Nanobody variants against a TIGR02453 family protein

The target is a TIGR02453 family protein from Eubacteriales.

Target sequence: MFEGFSGATVDFMWGIRFNNEKSWFEAHKEEYLTHFQRPMKALANEVYDRFLDKHPDLDLVCKVSRIYRDARRLFGRGPYKDHLWLSLVRPHVEPGSEPVFWFELEPEGWSCGMGFWMAPAVTMAKLRARMDRDPKPMEQLARRLNKQDQFILEGEDYKRPKAAPSPLLQPWYSKKSFALSHSAPHQELLWSHDLADTLVDSFEFLLPYYQYILSLSGDPDPRQA

Starting nanobody, numbered sequentially along the chain: EVQLVESGGGLVQAGGSLRLSCAASGFTFSRYIMGWYRQAPGKQRVVVASIFDARNTMYPDSVKGRFTISRDNAKNTVYLQMNSLKPEDTAVYYCAKYIPLPGGLAHWGQGTQVTVSS

Structure prediction before any mutation:
């Protein structure tokens, strides 16, 4: 099914980066489809199927990004992306309102993880309020994260963060938004089926964090009390 | 908050050298791909160097052998050494922190002007 990306994948990404115009893309479209788009779709489908087979109760769909840039967001760049990603998301929710699982391949390397582009302020306020009244579940998640070095807690901090209930929670308490992410250069993992195994295992590791964040939706908004 | 502050730009004659610096703060610097991009007037912003670590650097052919990206993780600083400068290297140079989130996102600095006179 997914057999790996290849050196031709990387060649295409650099090619479209430096020749970001319709004529070049159309001349290399078969290379794009064969070595980038279809392998990304195959990876997405396999990871999705395997992850949901282990967790049939999750209400996720799989998406693969398009190569075309939005005409309103060019900002002096050409009409094509030089990267693609897959994501696992819940359908029928406000975009950006919930964390996503992702894998992205770019000319410089790759990344995967779970988190937000920009978390809703209400979600982060609920997270802090949850930590204030019942710190133990998040402390266990924080200790679990701190025992490994693949995924790190990333995100912009508040300029003057409030003190967390414990030092262990301070990094989480300080975040305006967050993701748990892993970044790496291009390496042999990308050229084989082993990447699919790695992504399933990664999403399994991240799942307790995803589920804890989703559980906040029923909490009262602490900013309106 | 993520902050990227470029410095070291200026006016230089062809054949000369400049060293750009980018001071970074607000994130775990050593875990991120960093890059230098440039934008000449009327042109697209394009990468001229990227770095994950000393063994994983990338350059387009137009600057390969002339430009060297490096990083000092202890000082949260990324550098671009630019040698054998040509008038076509004239541009605003931007430091970039790659965002490991989907969409090819980056935080950008404000940029520093490099002008190479003939």
């Amino acid at each position: 099914m997914f057999e790996g990306f290849s050196g031709a994948t990387v060649d295409f990404m650099w090619g479209i980066r430096f020749n970001n115009e319709k004529s070049w893309f159309e001349a290399h479209k078969e290379e794009y489809l064969t070595h980038f788009q279809r392998p990304m779709k195959a990876l997405a489908n396999e990871v999705y199927d395997r992850f949901l087979d282990k967790h049939p109760d999750l209400d996720l769909v799989c998406k693969v990004s398009r190569i075309y840039r939005d005409a309103r967001r060019l900002f002096g760049r050409g009409p094509y992306k030089d990267h693609l990603w897959l994501s696992l998301v819940r359908p029928h929710v406000e975009p950006g309102s919930e964390p996503v699982f992702w894998f992205e391949l770019e000319p410089e390397g790759w990344s995967c993880g779970m988190g937000f582009w920009m978390a809703p302020a209400v979600t982060m306020a609920k997270l802090r309020a949850r930590m204030d009244r019942d710190p133990k579940p998040m402390e266990q998640l924080a200790r679990r994260l701190n025992k490994q070095d693949q995924f790190i807690l990333e995100g912009e901090d508040y300029k003057r963060p409030k003190a967390a209930p414990s030092p262990l929670l301070q990094p989480w308490y300080s975040k305006k938004s967050f993701a748990l992410s892993h970044s790496a250069p291009h390496q042999e993992l990308l050229w084989s089926h082993d990447l699919a195994d790695t992504l399933v295992d990664s999403f399994e590791f991240l799942l307790p964090y995803y589920q804890y964040i989703l559980s906040l939706s029923g909490d009262p908004d602490p900013r309106q009390a | 908050e993520v902050q990227l502050v470029e410095s070291g730009g200026g006016l230089v004659q062809a054949g000369g050298s400049l060293r750009l610096s980018c001071a970074a703060s607000g994130f775990t610097f050593s875990r991120y791909i960093m890059g230098w991009y440039r934008q000449a007037p009327g042109k697209q912003r394009v990468v001229v160097a990227s770095i994950f670590d000393a063994r994983n650097t990338m350059y387009p052919d137009s600057v390969k052998g002339r430009f060297t990206i490096s990083r000092d993780n202890a000082k949260n600083t990324v550098y671009l050494q630019m040698n054998s400068l040509k008038p076509e290297d004239t541009a605003v140079y931007y430091c970039a922190k790659y965002i490991p989130l989907p969409g090819g996102l980056a935080h950008w600095g404000q940029g520093t002007q490099v002008t190479v006179s003939s």

Binding is judged here from predicted interfaces, so structures and outcomes alike are computed rather than measured.

We begin with Asn56Gln, which, placed in the starting design, leaves predicted binding about where it was. This CDR2 residue rests against the target's Pro185, and glutamine does the same. Lengthening the amide side chain by one carbon seems to add nothing, so the starting design remains our baseline.

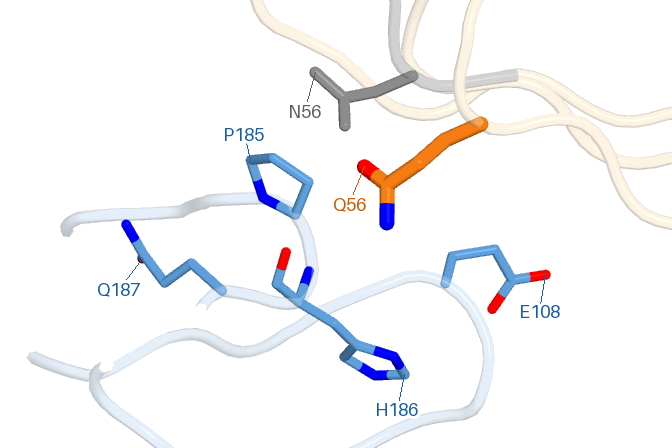
Asn56Gln near target Pro185 and His186, with the old side chain gray, the new one orange and target residues blue. Each close-up shows one of several predicted models, with close polar atoms joined by dashes; some don't hold up in repeat predictions, and the text doesn't count them.

Next is Gly103Ala, in CDR3. All told, this variant is predicted to bind far more weakly. Glycine's backbone hydrogen-bonds to the target's His83 and Glu104, whereas the alanine candidate cannot be placed reliably. Perhaps even a methyl group disturbs the backbone shape those bonds need.

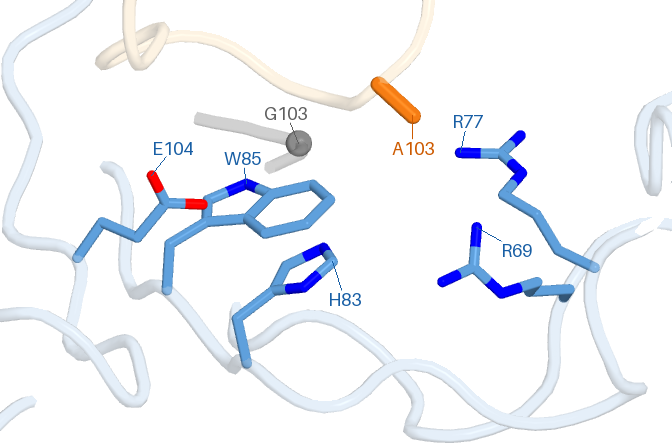
Gly103Ala laid onto the earlier design's pose, near target His83, Trp85 and Glu104.

With Pro100Phe installed, the nanobody is expected to prove an inferior binder. Proline sits against the target's Ser181, and phenylalanine yields no trustworthy pose. Losing proline's stiffness could loosen CDR3, or the larger ring may not fit. We keep proline.

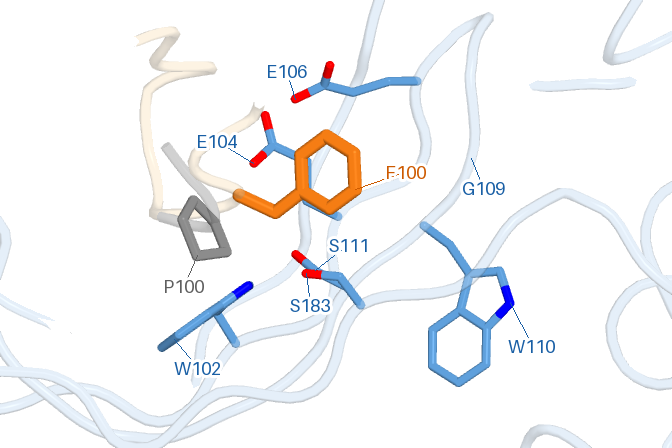
Pro100Phe with target Trp102, Glu104, Glu106 and Ser111.

If Leu101Phe is engineered into CDR3, the target is predicted to find it an essentially unchanged partner. Leucine lies against target Trp102, Phe116 and Trp117. Phenylalanine keeps these and also reaches Val100 and Gly115, while the binder's Leu105 settles against Trp117. However, the binder's Pro102 loses its packing and backbone hydrogen bond with that tryptophan. Gains and losses may cancel, and leucine stays.

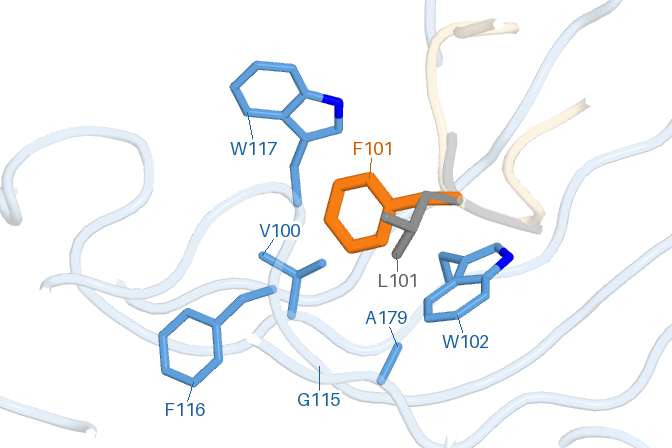
Leu101Phe among target Val100, Trp102, Phe116 and Trp117.

Now take Arg31Trp/Pro102Gln. The predicted verdict is a large loss. In the baseline, Arg31 of CDR1 hydrogen-bonds to the backbone of target Asp149 and leans on Ile152, while Pro102 nestles among the target's Trp85, Trp102 and Trp117. A polar glutamine seems ill suited to those rings, but the candidate's placement is uncertain, and we cannot blame either replacement alone.

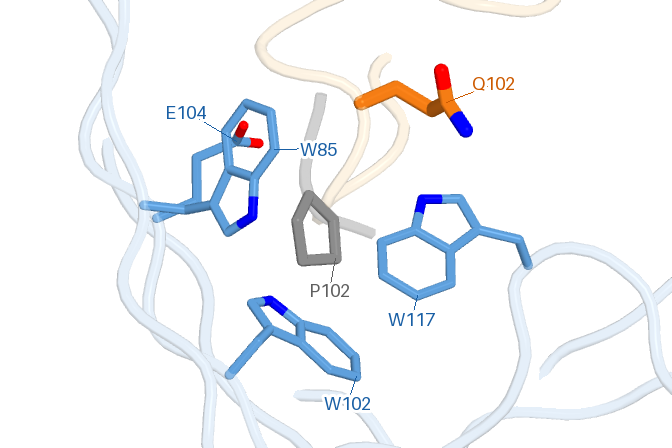
Pro102Gln laid onto the earlier design's pose, with target Trp85, Trp102 and Trp117.

Pro102Leu/Gly104Asn, placed in the same baseline, shifts predicted binding unfavorably. It replaces that proline along with a glycine whose backbone bonds to target His83 and Glu104. No dependable pose emerges. Proline and glycine both have unusual backbone preferences, so either replacement could reshape the loop, and neither is kept.

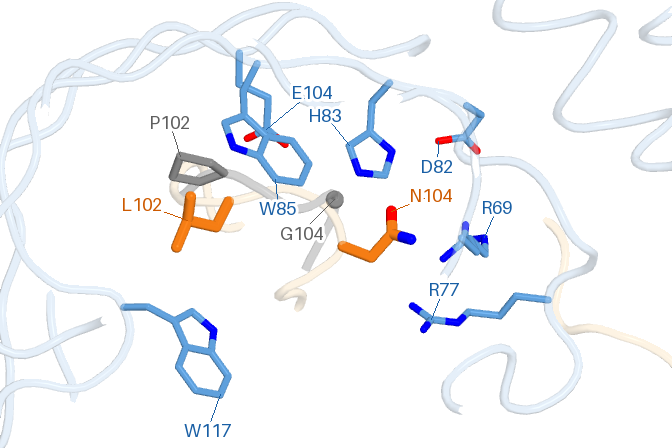
Pro102Leu/Gly104Asn with target His83, Trp85, Glu104 and Trp117.

The Leu105Ile variant, all told, binds far more weakly in the prediction. This CDR3 leucine only grazes target Trp117, and the isoleucine candidate has no convincing placement, so the contacts do not explain the result. Branching closer to the backbone might alter the loop's shape. Leucine stays.

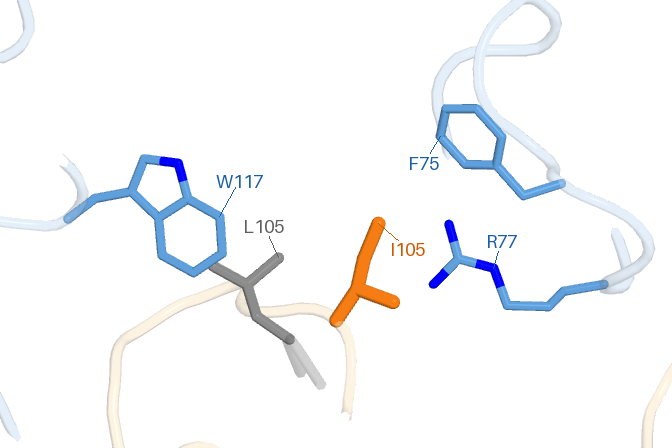
Leu105Ile with target Phe75, Arg77 and Trp117.

With Tyr98Lys installed, we get a far superior predicted binder. Tyrosine, early in CDR3, touches and hydrogen-bonds to target Glu108. Lysine forms a salt bridge with target Glu106, although it also comes near the positive Arg17. Pairing with this acidic patch apparently outweighs the repulsion, and this candidate becomes the baseline.

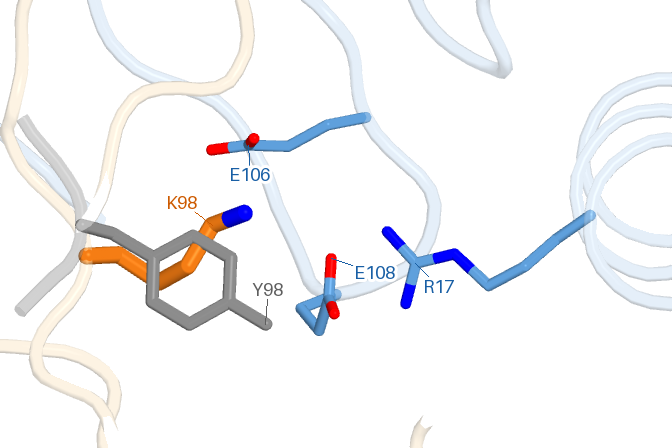
Tyr98Lys with target Arg17, Glu106 and Glu108.

If Thr28Pro/Tyr32His is engineered into CDR1, the target is expected to find it a tighter partner. Threonine has no consistent contact, whereas proline rests on target Ile152. Histidine preserves tyrosine's hydrogen bond and packing with target Glu154, while the binder's Ser50 loses touch with Glu108. The added nonpolar contact may help, but we cannot divide the credit. Both replacements join the baseline.

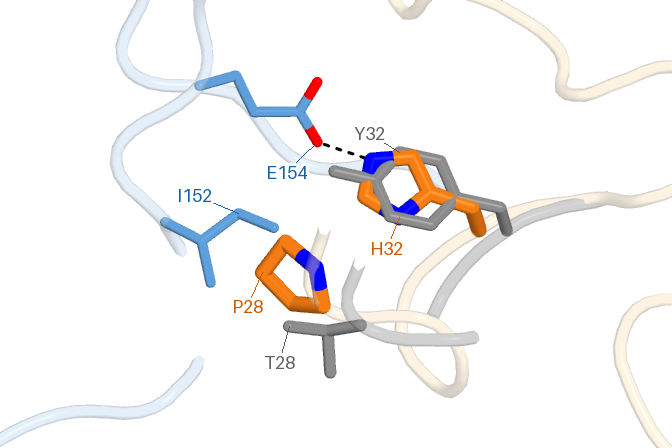
Thr28Pro/Tyr32His beside target Ile152 and Glu154.

Consider Pro28Ser/Phe52Leu. The computed verdict is a large loss. Serine merely brushes target Ile152 and Glu154, giving up proline's packing. In CDR2, leucine keeps phenylalanine's contact with target Pro185 and also touches Ala184. The cost could come from losing the proline, the aromatic ring or both, and the baseline stands.

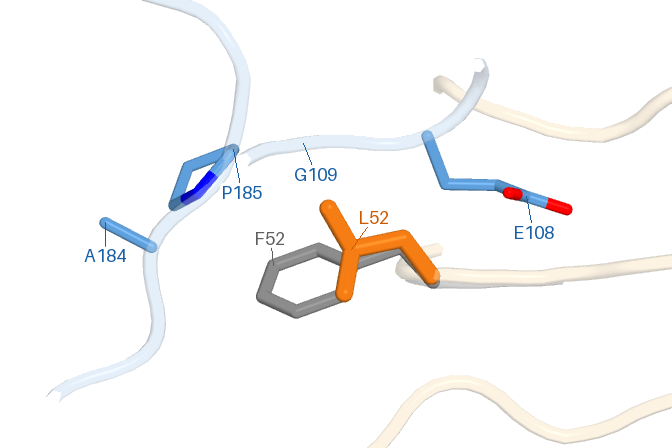
Phe52Leu near target Ala184 and Pro185, with the old binder laid onto the new pose.

Pro102Ser, placed in the baseline, shifts predicted binding sharply for the worse. Proline touches target Trp85, Trp102 and Trp117, with a backbone hydrogen bond to the last. Serine retains only the packing against Trp117, and the nanobody shifts. New contacts appear, including a backbone bond from its Arg45 to target Gly76, but its Tyr37 and Gly103 lose bonds to target Glu108 and Glu104, respectively. A small polar residue seems unable to anchor the loop here.

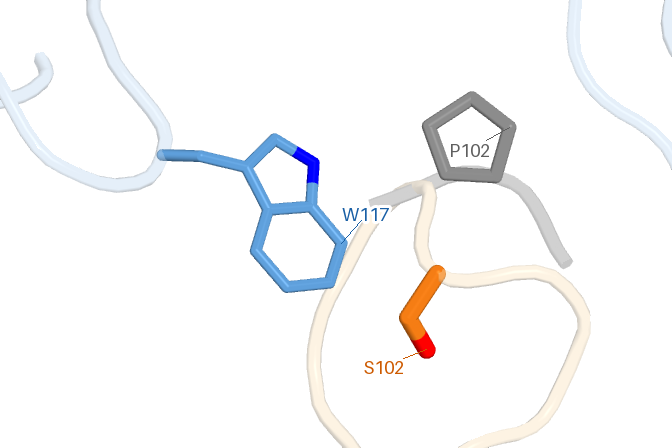
Pro102Ser beside target Trp117, with the old binder laid onto the new pose.

We return to CDR2 with Asn56His. All told, this variant is predicted to bind more strongly. Histidine lies against target Pro185, just as asparagine does, so the contacts alone give no explanation. Since glutamine makes little difference in the starting design, a flat aromatic ring may suit the proline better than an amide does. We carry His56 forward.

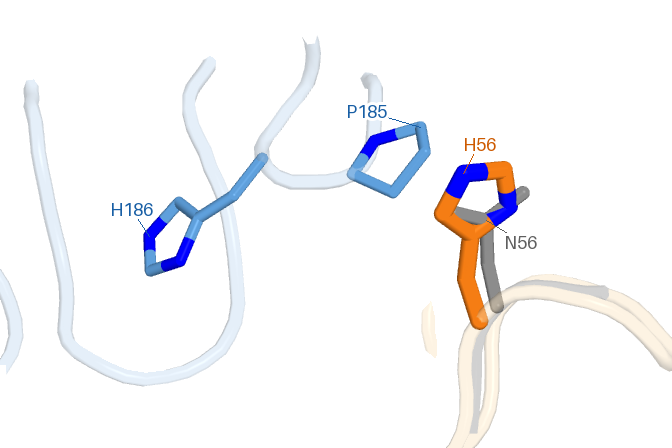
Asn56His beside target Pro185 and His186.

With His32Ala/Gly103Asp installed, the nanobody is expected to prove a far inferior binder. Alanine gives up histidine's hydrogen bond and packing with target Glu154, and the binder's Pro28 comes away from Ile152. Aspartate still bonds to target His83 and, through its own backbone, to Glu104, and it touches Trp85. Yet it brings negative charge near that glutamate. Either replacement could be responsible, and neither is kept.

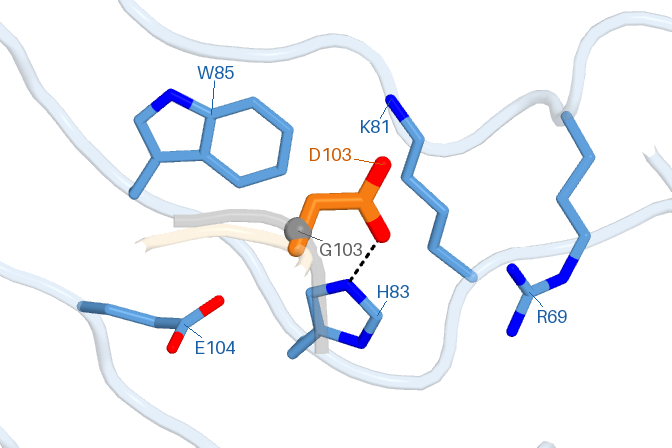
Gly103Asp with target His83, Trp85 and Glu104.

If Pro102Ile is engineered into the baseline, the target is predicted to find it a far looser partner. Isoleucine touches target Trp85 and Trp102 but loses Trp117. The binder's Gly103 and Gly104 also lose backbone bonds to target His83 and Glu104, respectively. Its Lys97 gains a salt bridge to Glu154, and its Leu105 meets Trp117, apparently without compensating. Taken with serine, this suggests that proline's shape matters beyond its nonpolar character.

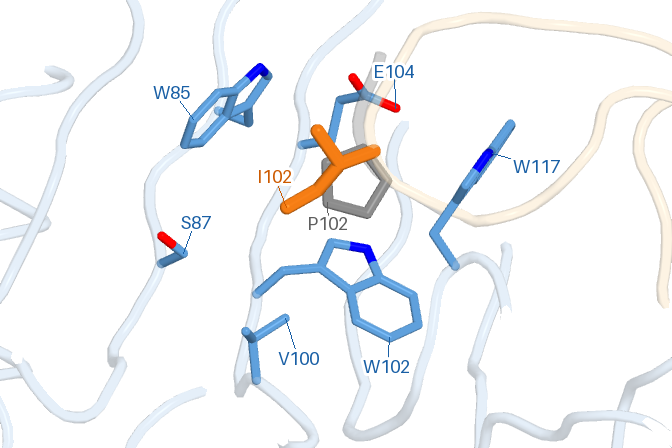
Pro102Ile among target Trp85, Trp102, Glu104 and Trp117.

The best design of the series therefore carries Thr28Pro/Tyr32His/Asn56His/Tyr98Lys. It has a confidently modelled interface and ranks far above the start in predicted binding.

Its sequence is: EVQLVESGGGLVQAGGSLRLSCAASGFPFSRHIMGWYRQAPGKQRVVVASIFDARHTMYPDSVKGRFTISRDNAKNTVYLQMNSLKPEDTAVYYCAKKIPLPGGLAHWGQGTQVTVSS

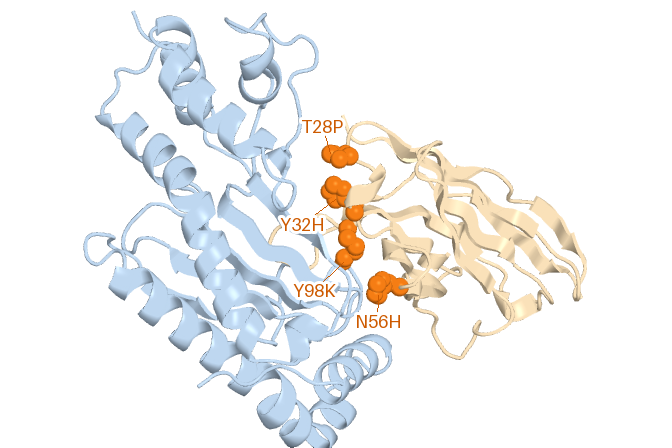
The whole final complex, target pale blue and binder pale orange, with side chains that differ from the start as orange spheres.

So what does this target want? The predictions favor a CDR3 that sets Leu101 and Pro102 against the target's tryptophans and offers the backbone of Gly103 and Gly104 to the patch formed by target His83 and Glu104. Position 101 also tolerates phenylalanine. At position 98, they strongly favor a positive lysine that reaches target Glu106.

Around that loop, they favor proline at 28 against target Ile152, together with a hydrogen-bonding histidine at 32 facing Glu154, and histidine at 56 joining Phe52 on target Pro185. The best model also pairs the binder's Arg31 with target Asp149, and lays its nonpolar Val47, Met58 and Pro60 over the target helix bearing Trp14 and Phe18.

The predictions argue against replacing the binder's Pro102 with either a small polar or a branched nonpolar residue, adding a side chain at 103, or putting phenylalanine at 100 or isoleucine at 105. Above all, they favor preserving the shape of CDR3 while complementing the negative charge beside it.